# Reading an antibody interface with a WYL domain protein

The starting design was an antibody Fv set against a WYL domain-containing protein from Erythrobacteraceae. Its light chain lay mainly along a helical face of the target, while its heavy chain reached across to the neighbouring strands. All structures and binding outcomes here were predicted by computer, and none was measured.

Target sequence: MQHQSSFEFVQAVLGEAMRERTMVSATYNSSPLKLAPHQIVLRNNAFYLGAVNPNKSRRVDEDPALGYFKIDGLSEIALTGENFEPIPAEACAPVREGDQVIVALD

Starting design: VH: EVQLVQSGAEVKKPGSSVKVSCKASGGSLNDYAFSWVRQAPGQGLEWMGGILHVADRTNYAQKFQGRVTITADESTSTAYMELSSLRSEDTAVYYCARRSLDIYDSESWGQGTLVTVSS VL: NFMLTQPHSVSESPGKTVTISCTRSSGSILADDVYWYQQRPGSAPTTVIYRYNKRPSGVPDRFSGSIDSSSNSASLTISGLKTEDEADYYCQSIGIFLIPSVFGGGTKLTVL

Predicted complex (target, then binder):
Amino acid sequence: MQHQSSFEFVQAVLGEAMRERTMVSATYNSSPLKLAPHQIVLRNNAFYLGAVNPNKSRRVDEDPALGYFKIDGLSEIALTGENFEPIPAEACAPVREGDQVIVALD
Amino acid sequence: EVQLVQSGAEVKKPGSSVKVSCKASGGSLNDYAFSWVRQAPGQGLEWMGGILHVADRTNYAQKFQGRVTITADESTSTAYMELSSLRSEDTAVYYCARRSLDIYDSESWGQGTLVTVSS
Amino acid sequence: NFMLTQPHSVSESPGKTVTISCTRSSGSILADDVYWYQQRPGSAPTTVIYRYNKRPSGVPDRFSGSIDSSSNSASLTISGLKTEDEADYYCQSIGIFLIPSVFGGGTKLTVL
Repeated sequence: MQHQSSFEFVQAVLGEAMRERTMVSATYNSSPLKLAPHQIVLRNNAFYLGAVNPNKSRRVDEDPALGYFKIDGLSEIALTGENFEPIPAEACAPVREGDQVIVALD
Repeated sequence: EVQLVQSGAEVKKPGSSVKVSCKASGGSLNDYAFSWVRQAPGQGLEWMGGILHVADRTNYAQKFQGRVTITADESTSTAYMELSSLRSEDTAVYYCARRSLDIYDSESWGQGTLVTVSS
Repeated sequence: NFMLTQPHSVSESPGKTVTISCTRSSGSILADDVYWYQQRPGSAPTTVIYRYNKRPSGVPDRFSGSIDSSSNSASLTISGLKTEDEADYYCQSIGIFLIPSVFGGGTKLTVL
């Protein structure tokens, strides 16, 4: 029984998901999430997934934005078969000084 | 263009080890992934392993697991590949390749290092 | 673990078009990035396609890459073949974080 995805396995699932614009399910810090992966950034020498969590509470007038999830904190990652529409590219700009985008939607 | 300069050709006896270096002319090791690829005479390219220094990850092809060690020295911008328990079939040109973590950048290859294993 | 299968050799006349396939044996071709390399005898490989379909600076636009997810394959297409295109060509699948990696067996292109 395998409960924690290896770095290579997470890499493969995210690669396909971003290519196909498919939602992923995962466990992050013991919480289940369903995420629309948009980018991978290098932040403080660690990889983070920039993704929209459609179930995140937002103010009525707040547009969707990327949340950032440390790759090493994702486990049980899987493709869901649900597709997503990307948020506009201008909303995907890195939010912290020094973030480096290393993978992005086409 | 960034240049990767590899150490010179080596002649080794079976059972010994070889350590090949690959020095980059620029950039921090944290910005790149390094791979080692070999090519036996008349054969195709064979990935041996790689190092992603920023994530503290090293991966090896199953064929070489236990015989290959890939390291990097940030202070000299140099990657190393050591292959132990050499056999005659390890005679090959050994290449390093460097890929930027910047998705808009391509990769660079070293010039190759011939390692000949003969008794 | 998976393999990438390429035709062993292909040949075509100058001015024509050739396509070299790269078929992945297990897992999705979309899981990793695909790179294509040209290697002339006695030389290190040089990149002609990175990330499926992108060309490095200096690579002619007659080189192109594509993906066919239904056949689980990538392809390198060279149009307007020139005699200087005669070389060995390799595909490589590499994870989006740049390791691990798998090479195809290589294809010898002959331009007659």

Binder residues carry H: or L: for the heavy or light chain, and target residues have no prefix. Numbering is sequential along each chain and follows no antibody scheme.

CDR-L3 gathered around the helix residue Gln11, with backbone hydrogen bonds from L:Ile96, L:Phe97 and L:Ile99. CDR-L1 and CDR-L2 met the charged stretch of Glu16, Arg19 and Glu20. CDR-H2 covered Phe7, Leu42 and Phe47, and CDR-H3 rested on the strand bearing Ile102 and Val103. Each trial edited the best design so far, called the working design.

## Trial 1: H:Leu52 to Thr and L:Asp33 to Pro

H:Leu52 lay against Phe47, and L:Asp33 formed a salt bridge with Arg19. Together, the edits were predicted to make a far looser binder than the working design and were dropped. The variant could not be placed reliably on the target. Threonine offers less nonpolar surface, while proline removes a charge and constrains the backbone, so either could have been responsible.

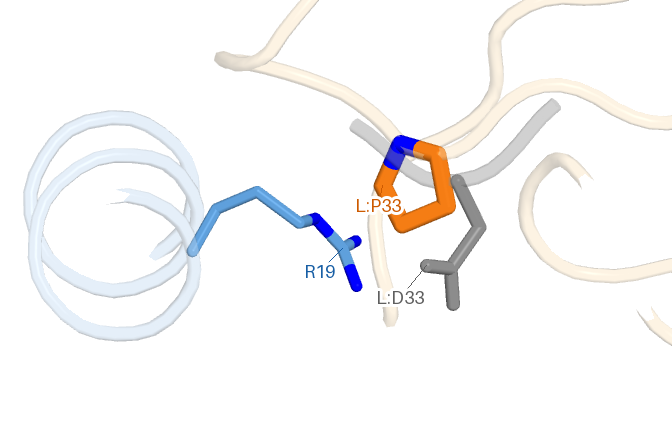
L:Asp33 to Pro near Arg19, overlaid on the earlier pose, with the old side chain gray, the new one orange and the target blue. The close-ups each come from a single predicted structure, whose polar contacts are dashed; the text follows the consensus of the predictions, so the two can differ.

## Trial 2: H:Asp102 to Gln and L:Ala31 to Asn

H:Asp102 grazed Gln100, and L:Ala31 sat against Ala12. The predicted change in binding was a decrease, so neither edit was kept. No dependable structure emerged to explain the loss or assign it to one edit.

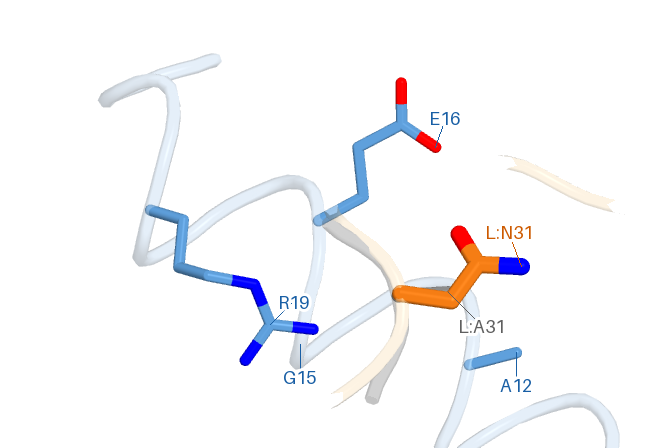
L:Ala31 to Asn beside Ala12, Gly15, Glu16 and Arg19.

## Trial 3: L:Ile99 to Tyr

L:Ile99 made a backbone hydrogen bond to Gln11. Checked computationally, the edit looked like a downgrade and was set aside. Its binding geometry was uncertain. Tyrosine has the same backbone groups, so its larger ring may have disturbed how the loop sat.

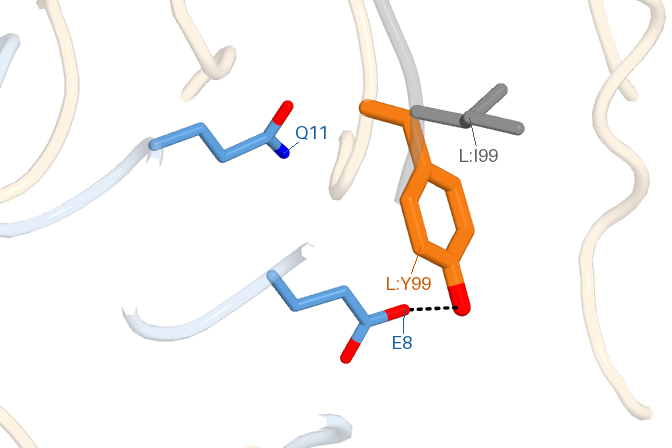
L:Ile99 to Tyr near Glu8 and Gln11.

## Trial 4: H:Arg57 to Leu

H:Arg57 in CDR-H2 leaned on Phe7 and formed a salt bridge with Asp72. Leucine was expected to loosen binding relative to the working design, which stayed unchanged. The new contacts were unresolved, but leucine cannot pair with a carboxylate, making the missing salt bridge a plausible cause.

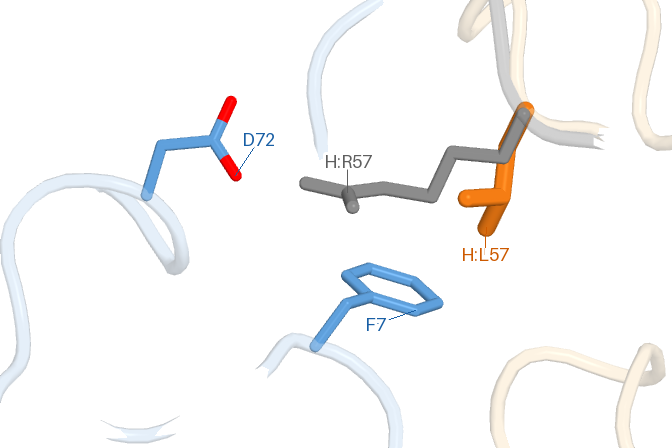
H:Arg57 to Leu, overlaid on the earlier pose beside Phe7 and Asp72.

## Trial 5: L:Ser28 to Asp

L:Ser28 in CDR-L1 only brushed Glu16. Computed binding showed a large decrease, and serine stayed. No trustworthy pose was obtained. Repulsion between aspartate and Glu16 may explain the loss, since charges interact even without close packing.

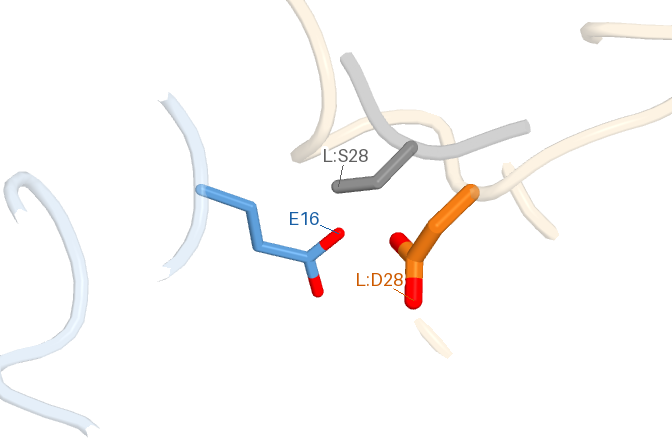
L:Ser28 to Asp next to Glu16.

## Trial 6: H:Arg57 to Ile

This edit replaced the arginine that touched both Phe7 and Asp72. In the model it looked like a major downgrade and was discarded, with no clear placement on the target. Two hydrophobic replacements had now fared poorly, suggesting that this position needed arginine's charge or reach as well as its packing.

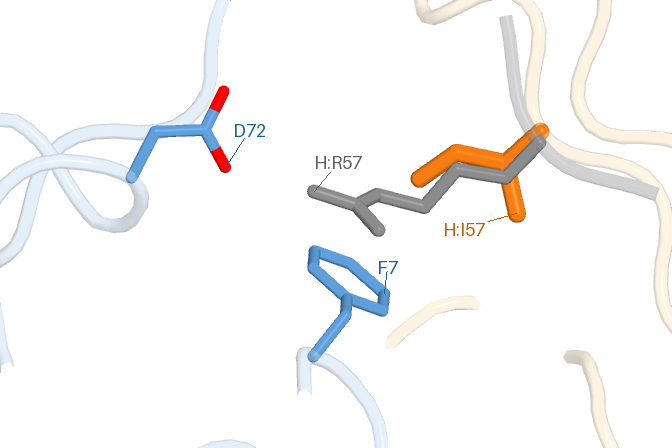
H:Arg57 to Ile, superposed on the earlier pose with Phe7 and Asp72.

## Trial 7: L:Ala31 to His

The methyl group of L:Ala31 rested on Ala12. Histidine was predicted to make the binder neither tighter nor looser, so alanine remained.

The ring reached both Ala12 and Glu16, and L:Leu30 gained a backbone hydrogen bond with Glu16. Meanwhile, L:Ile99 traded its hydrogen bond for packing against Phe7 and Gln11, and L:Pro100 left Glu8. The site apparently had room for a larger residue, with gains and losses roughly cancelling.

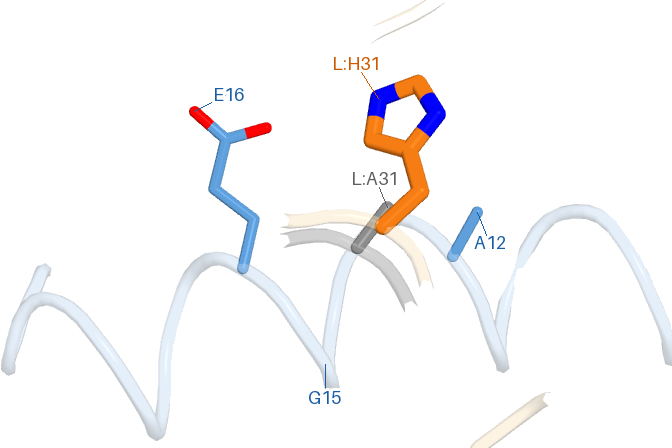
L:Ala31 to His beside Ala12, Gly15 and Glu16.

## Trial 8: H:Ala55 to Glu and L:Tyr52 to Asn

H:Ala55 touched Phe47, and L:Tyr52 lay against Arg19. The predicted effect was a steep decrease in binding, and both edits were rejected. The complex could not be modelled with confidence. A charge beside Phe47 could have been costly, as could losing the ring against Arg19, but the effects were not separated.

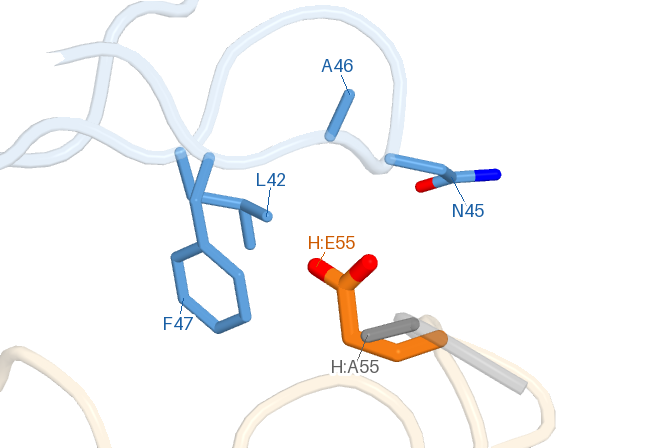
H:Ala55 to Glu, overlaid on the earlier pose near Leu42, Asn45, Ala46 and Phe47.

## Trial 9: L:Asp33 to Tyr

L:Asp33 supplied CDR-L1's salt bridge to Arg19. On computation, tyrosine looked like a large upgrade, and it entered the working design.

The salt bridge disappeared, and the ring only skimmed Ile102 and Val103. Elsewhere, H:Ile103 gained a backbone-to-backbone hydrogen bond with Val101, H:Leu52 reached Phe7 and H:Val54 reached Phe47. Packing fell away between H:Ala55 and Phe47 and between L:Phe97 and Ile71. Tyrosine's own contacts hardly explained the gain, which may have come from a better seating of the whole Fv.

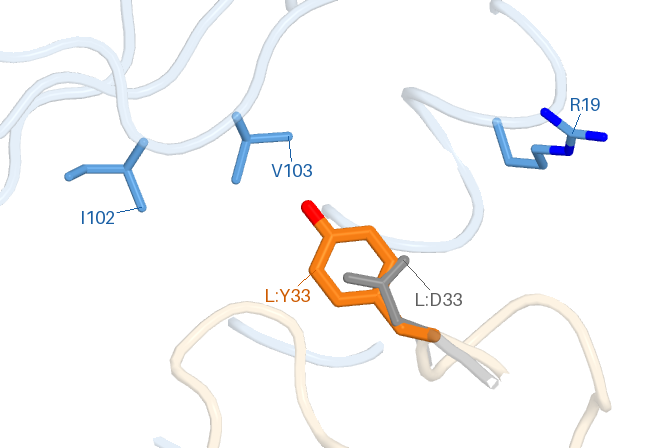
L:Asp33 to Tyr with Arg19, Ile102 and Val103.

## Trial 10: H:Ala55 to Leu and H:Asp102 to Asn

H:Ala55 now scarcely reached Phe47, while H:Asp102 pressed against Gln100. The pair was predicted to give a tighter binder than the working design, and both edits were carried forward.

H:Leu55 nestled against Phe7, Ala46 and Phe47, whereas H:Asn102 only grazed Gln100. L:Phe97 regained Ile71, although H:Val54 lost Phe47 and H:Ile103 lost its hydrogen bond to Val101. Fuller coverage of the hydrophobic patch was a plausible reason, but neither edit was tested alone.

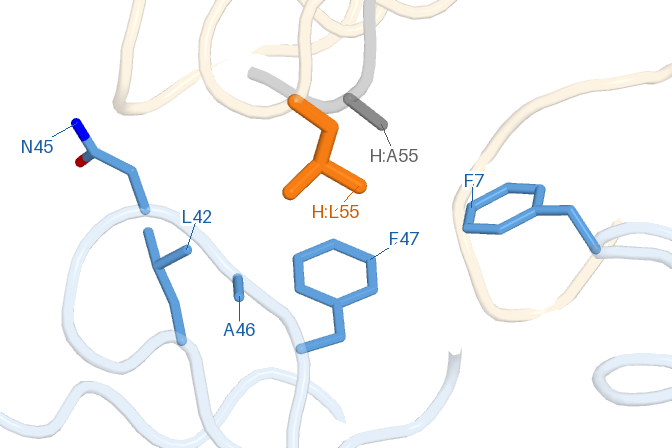
H:Ala55 to Leu among Phe7, Leu42, Asn45, Ala46 and Phe47.

## Trial 11: L:Gly95 to Ala and L:Phe97 to Pro

L:Gly95 lightly touched Gln11. L:Phe97 contacted Phe7, Gln11, Ile40, Phe47 and Ile71, and made a backbone hydrogen bond to Gln11. Modelled binding decreased sharply, and the pair was dropped. No reliable pose remained. Proline removes both the aromatic ring and the backbone NH, and replacing glycine may have further restricted the loop.

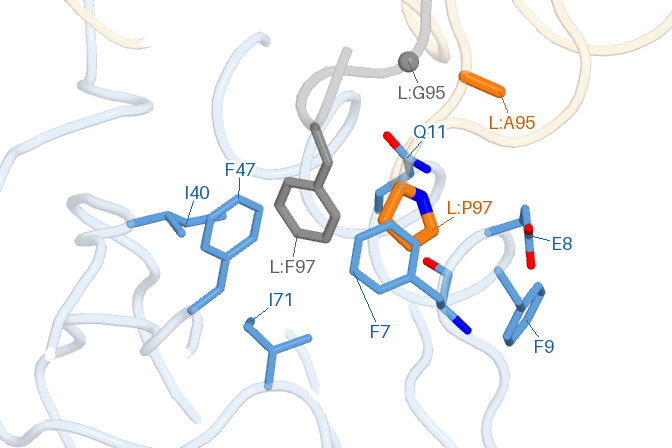
L:Phe97 to Pro and L:Gly95 to Ala, overlaid on the earlier pose near Phe7, Gln11, Ile40, Phe47 and Ile71.

## Trial 12: L:Leu30 to Phe and L:Arg51 to Lys

L:Leu30 lay across Glu16, Arg19 and Glu20, and L:Arg51 hydrogen-bonded to the backbone of Ile102. In the prediction the pair looked like a wash and was not adopted.

L:Phe30 kept the same neighbours and added a backbone hydrogen bond with Glu16, against which L:Ser28 also settled. The shorter L:Lys51 found no lasting contact. Gains on the helix may have offset the loss on the strand.

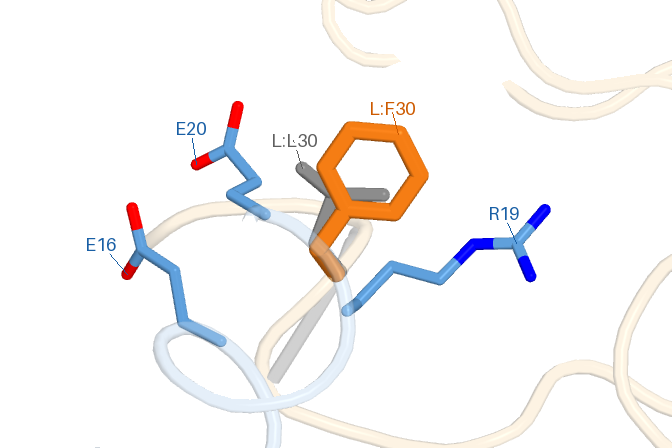
L:Leu30 to Phe beside Glu16, Arg19 and Glu20.

## Trial 13: L:Leu30 to Lys and L:Tyr33 to Arg

L:Leu30 covered Glu16, Arg19 and Glu20, while L:Tyr33 skimmed Ile102 and Val103. These edits were expected to make the binder much looser, and the working design stood.

L:Lys30 formed a salt bridge with Glu20 and still touched Arg19, but left Glu16. L:Arg33 made only glancing contact with the strand. L:Arg51 lost its bond to Ile102, and L:Lys54 lost a salt bridge with Asp106. Extra positive charge near Arg19 and these basic CDR-L2 residues may have unsettled the region.

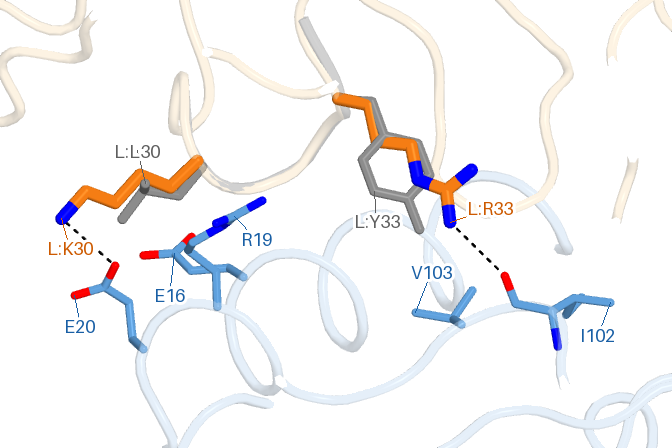
L:Leu30 to Lys and L:Tyr33 to Arg with Glu16, Arg19, Glu20, Ile102 and Val103.

## Trial 14: L:Ile96 to Glu

L:Ile96 fitted against Gln11, Leu14, Gly15 and Val103, with a backbone hydrogen bond to Gln11. The computed change in binding was a large decrease, so isoleucine stayed. Although the variant's placement was uncertain, a likely cause was the cost of stripping water from a carboxylate in a mostly nonpolar site.

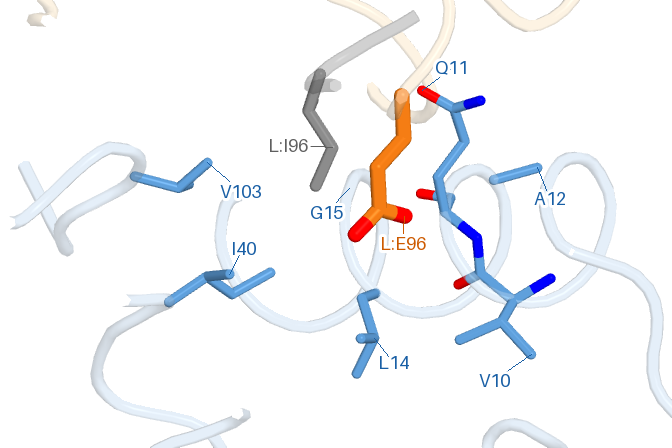
L:Ile96 to Glu, superposed on the earlier pose near Gln11, Leu14, Gly15 and Val103.

## Trial 15: H:Ile103 to Tyr and L:Tyr33 to Pro

H:Ile103 lay along Val101, Ile102 and Val103, and L:Tyr33 brushed the latter two. Assessed computationally, the pair looked like a severe downgrade and was discarded. No convincing complex emerged. Tyrosine might have crowded the strand, but proline at L:33 had now appeared in two heavy losses, though never alone.

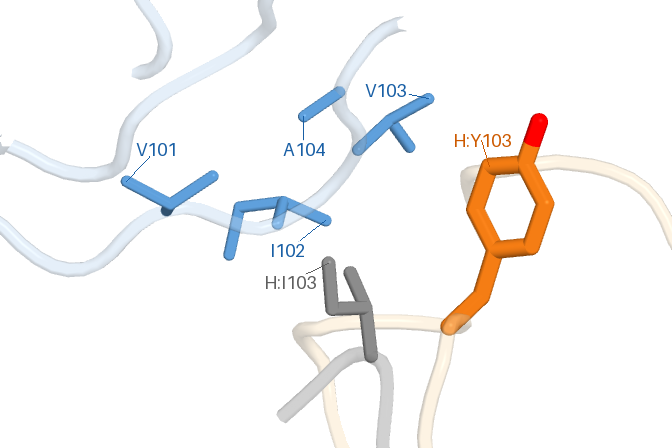
H:Ile103 to Tyr alongside Val101, Ile102, Val103 and Ala104.

## Trial 16: L:Phe97 to Leu and L:Pro100 to Phe

L:Phe97 sat among Phe7, Gln11, Ile40, Phe47 and Ile71, and L:Pro100 touched Glu8. The edits were predicted to yield a looser binder and were not retained.

L:Leu97 kept the hydrogen bond to Gln11 and most of the packing but missed Ile71, while L:Phe100 still met Glu8. Among other shifts, H:Leu55 exchanged Phe7 for Asn45, and L:Arg51 lost its bond to Ile102. Leucine may have underfilled the pocket, or removing proline may have relaxed the loop.

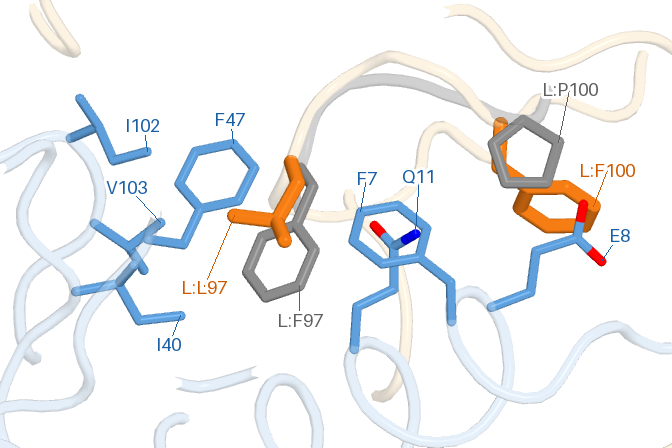
L:Phe97 to Leu and L:Pro100 to Phe near Phe7, Glu8, Gln11, Ile40 and Phe47.

## Trial 17: H:Leu101 to Phe and L:Tyr33 to Asp

H:Leu101 rested on Phe47, and L:Tyr33 lay just within reach of Ile102 and Val103. Predicted binding fell greatly, leaving the working design unchanged.

H:Phe101 touched Leu42, Phe47 and Ile102, and L:Asp33 restored the salt bridge to Arg19. However, H:Arg57 parted from Asp72, H:Ile103 from Val101 and L:Arg51 from Ile102. Reversing trial 9 probably contributed, while phenylalanine's share remained unknown.

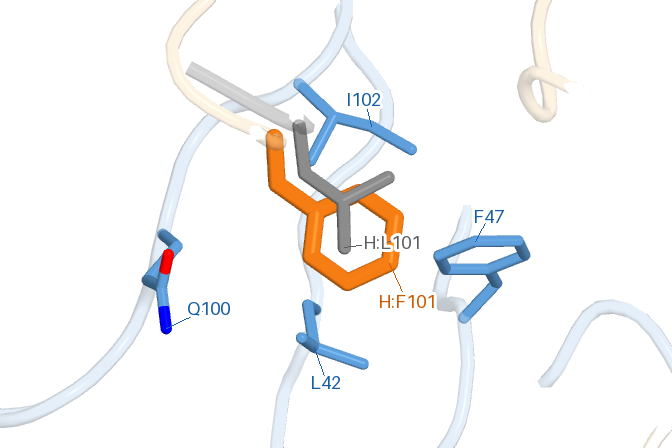
H:Leu101 to Phe among Leu42, Phe47, Gln100 and Ile102.

## Trial 18: L:Tyr52 to Asp and L:Leu98 to Gly

L:Tyr52 leaned on Arg19, and L:Leu98 hardly touched Gln11. Checked in the model, the pair looked like an upgrade and joined the working design.

L:Asp52 formed a salt bridge with Arg19, while L:Gly98 stayed peripheral. H:Ile103 recovered its backbone bond with Val101, and L:Leu30 gained backbone bonds to Glu16 and Arg19, although H:Leu52 left Phe47. Giving Arg19 an acidic partner while keeping L:Tyr33 may have helped, as may glycine's backbone freedom.

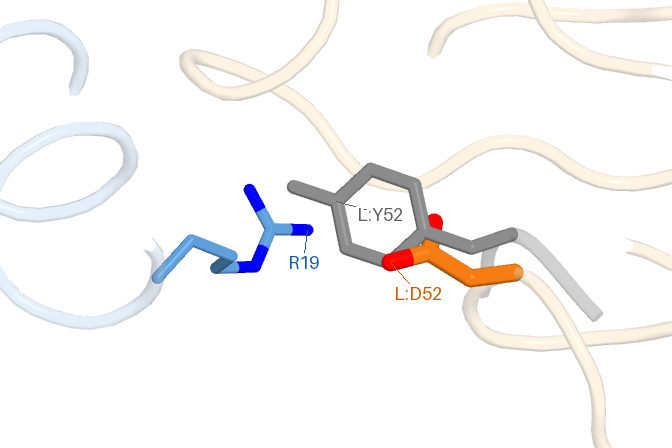
L:Tyr52 to Asp beside Arg19.

## What this target wants from a binder

The best design overall came from trial 18 and differed from the start by H:Leu55, H:Asn102, L:Tyr33, L:Asp52 and L:Gly98. It was predicted to bind far better than the starting design, with a confidently modelled interface.

Final design: VH: EVQLVQSGAEVKKPGSSVKVSCKASGGSLNDYAFSWVRQAPGQGLEWMGGILHVLDRTNYAQKFQGRVTITADESTSTAYMELSSLRSEDTAVYYCARRSLNIYDSESWGQGTLVTVSS VL: NFMLTQPHSVSESPGKTVTISCTRSSGSILADYVYWYQQRPGSAPTTVIYRDNKRPSGVPDRFSGSIDSSSNSASLTISGLKTEDEADYYCQSIGIFGIPSVFGGGTKLTVL

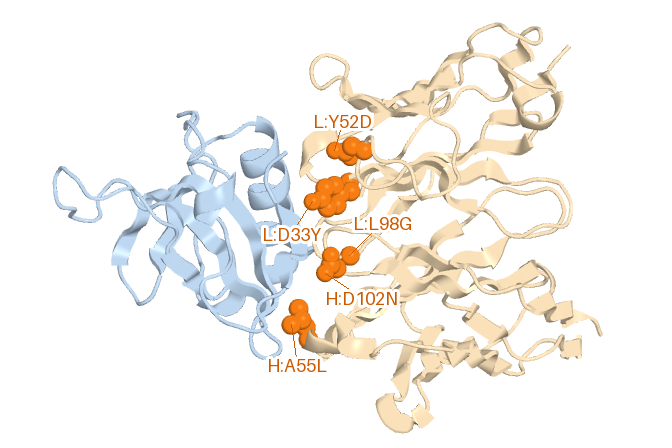
The final complex, with the target pale blue, the binder pale orange and side chains that differ from the start as orange spheres.

The predictions favored a hydrophobic centre: aliphatic L:Ile96 against Leu14 and Val103, aromatic L:Phe97 among Phe7, Ile40, Phe47 and Ile71, and H:Leu55 on Phe7 and Phe47. Backbone hydrogen bonds tied CDR-L3 to Gln11 and the nonpolar H:Ile103 to Val101.

Around that centre they favored complementary charges, with H:Arg57 facing Asp72, L:Asp52 facing Arg19 and L:Lys54 facing Asp106. They also favored tyrosine at L:33, which finally rested against Arg19 and was the only improvement traced to a single edit.

The predictions argued against acidic side chains at L:28 and L:96, aliphatic replacements for H:Arg57, and tyrosine at L:99. Paired edits gave more tentative warnings against proline at L:33 or L:97, glutamate at H:55, and added positive charge in CDR-L1.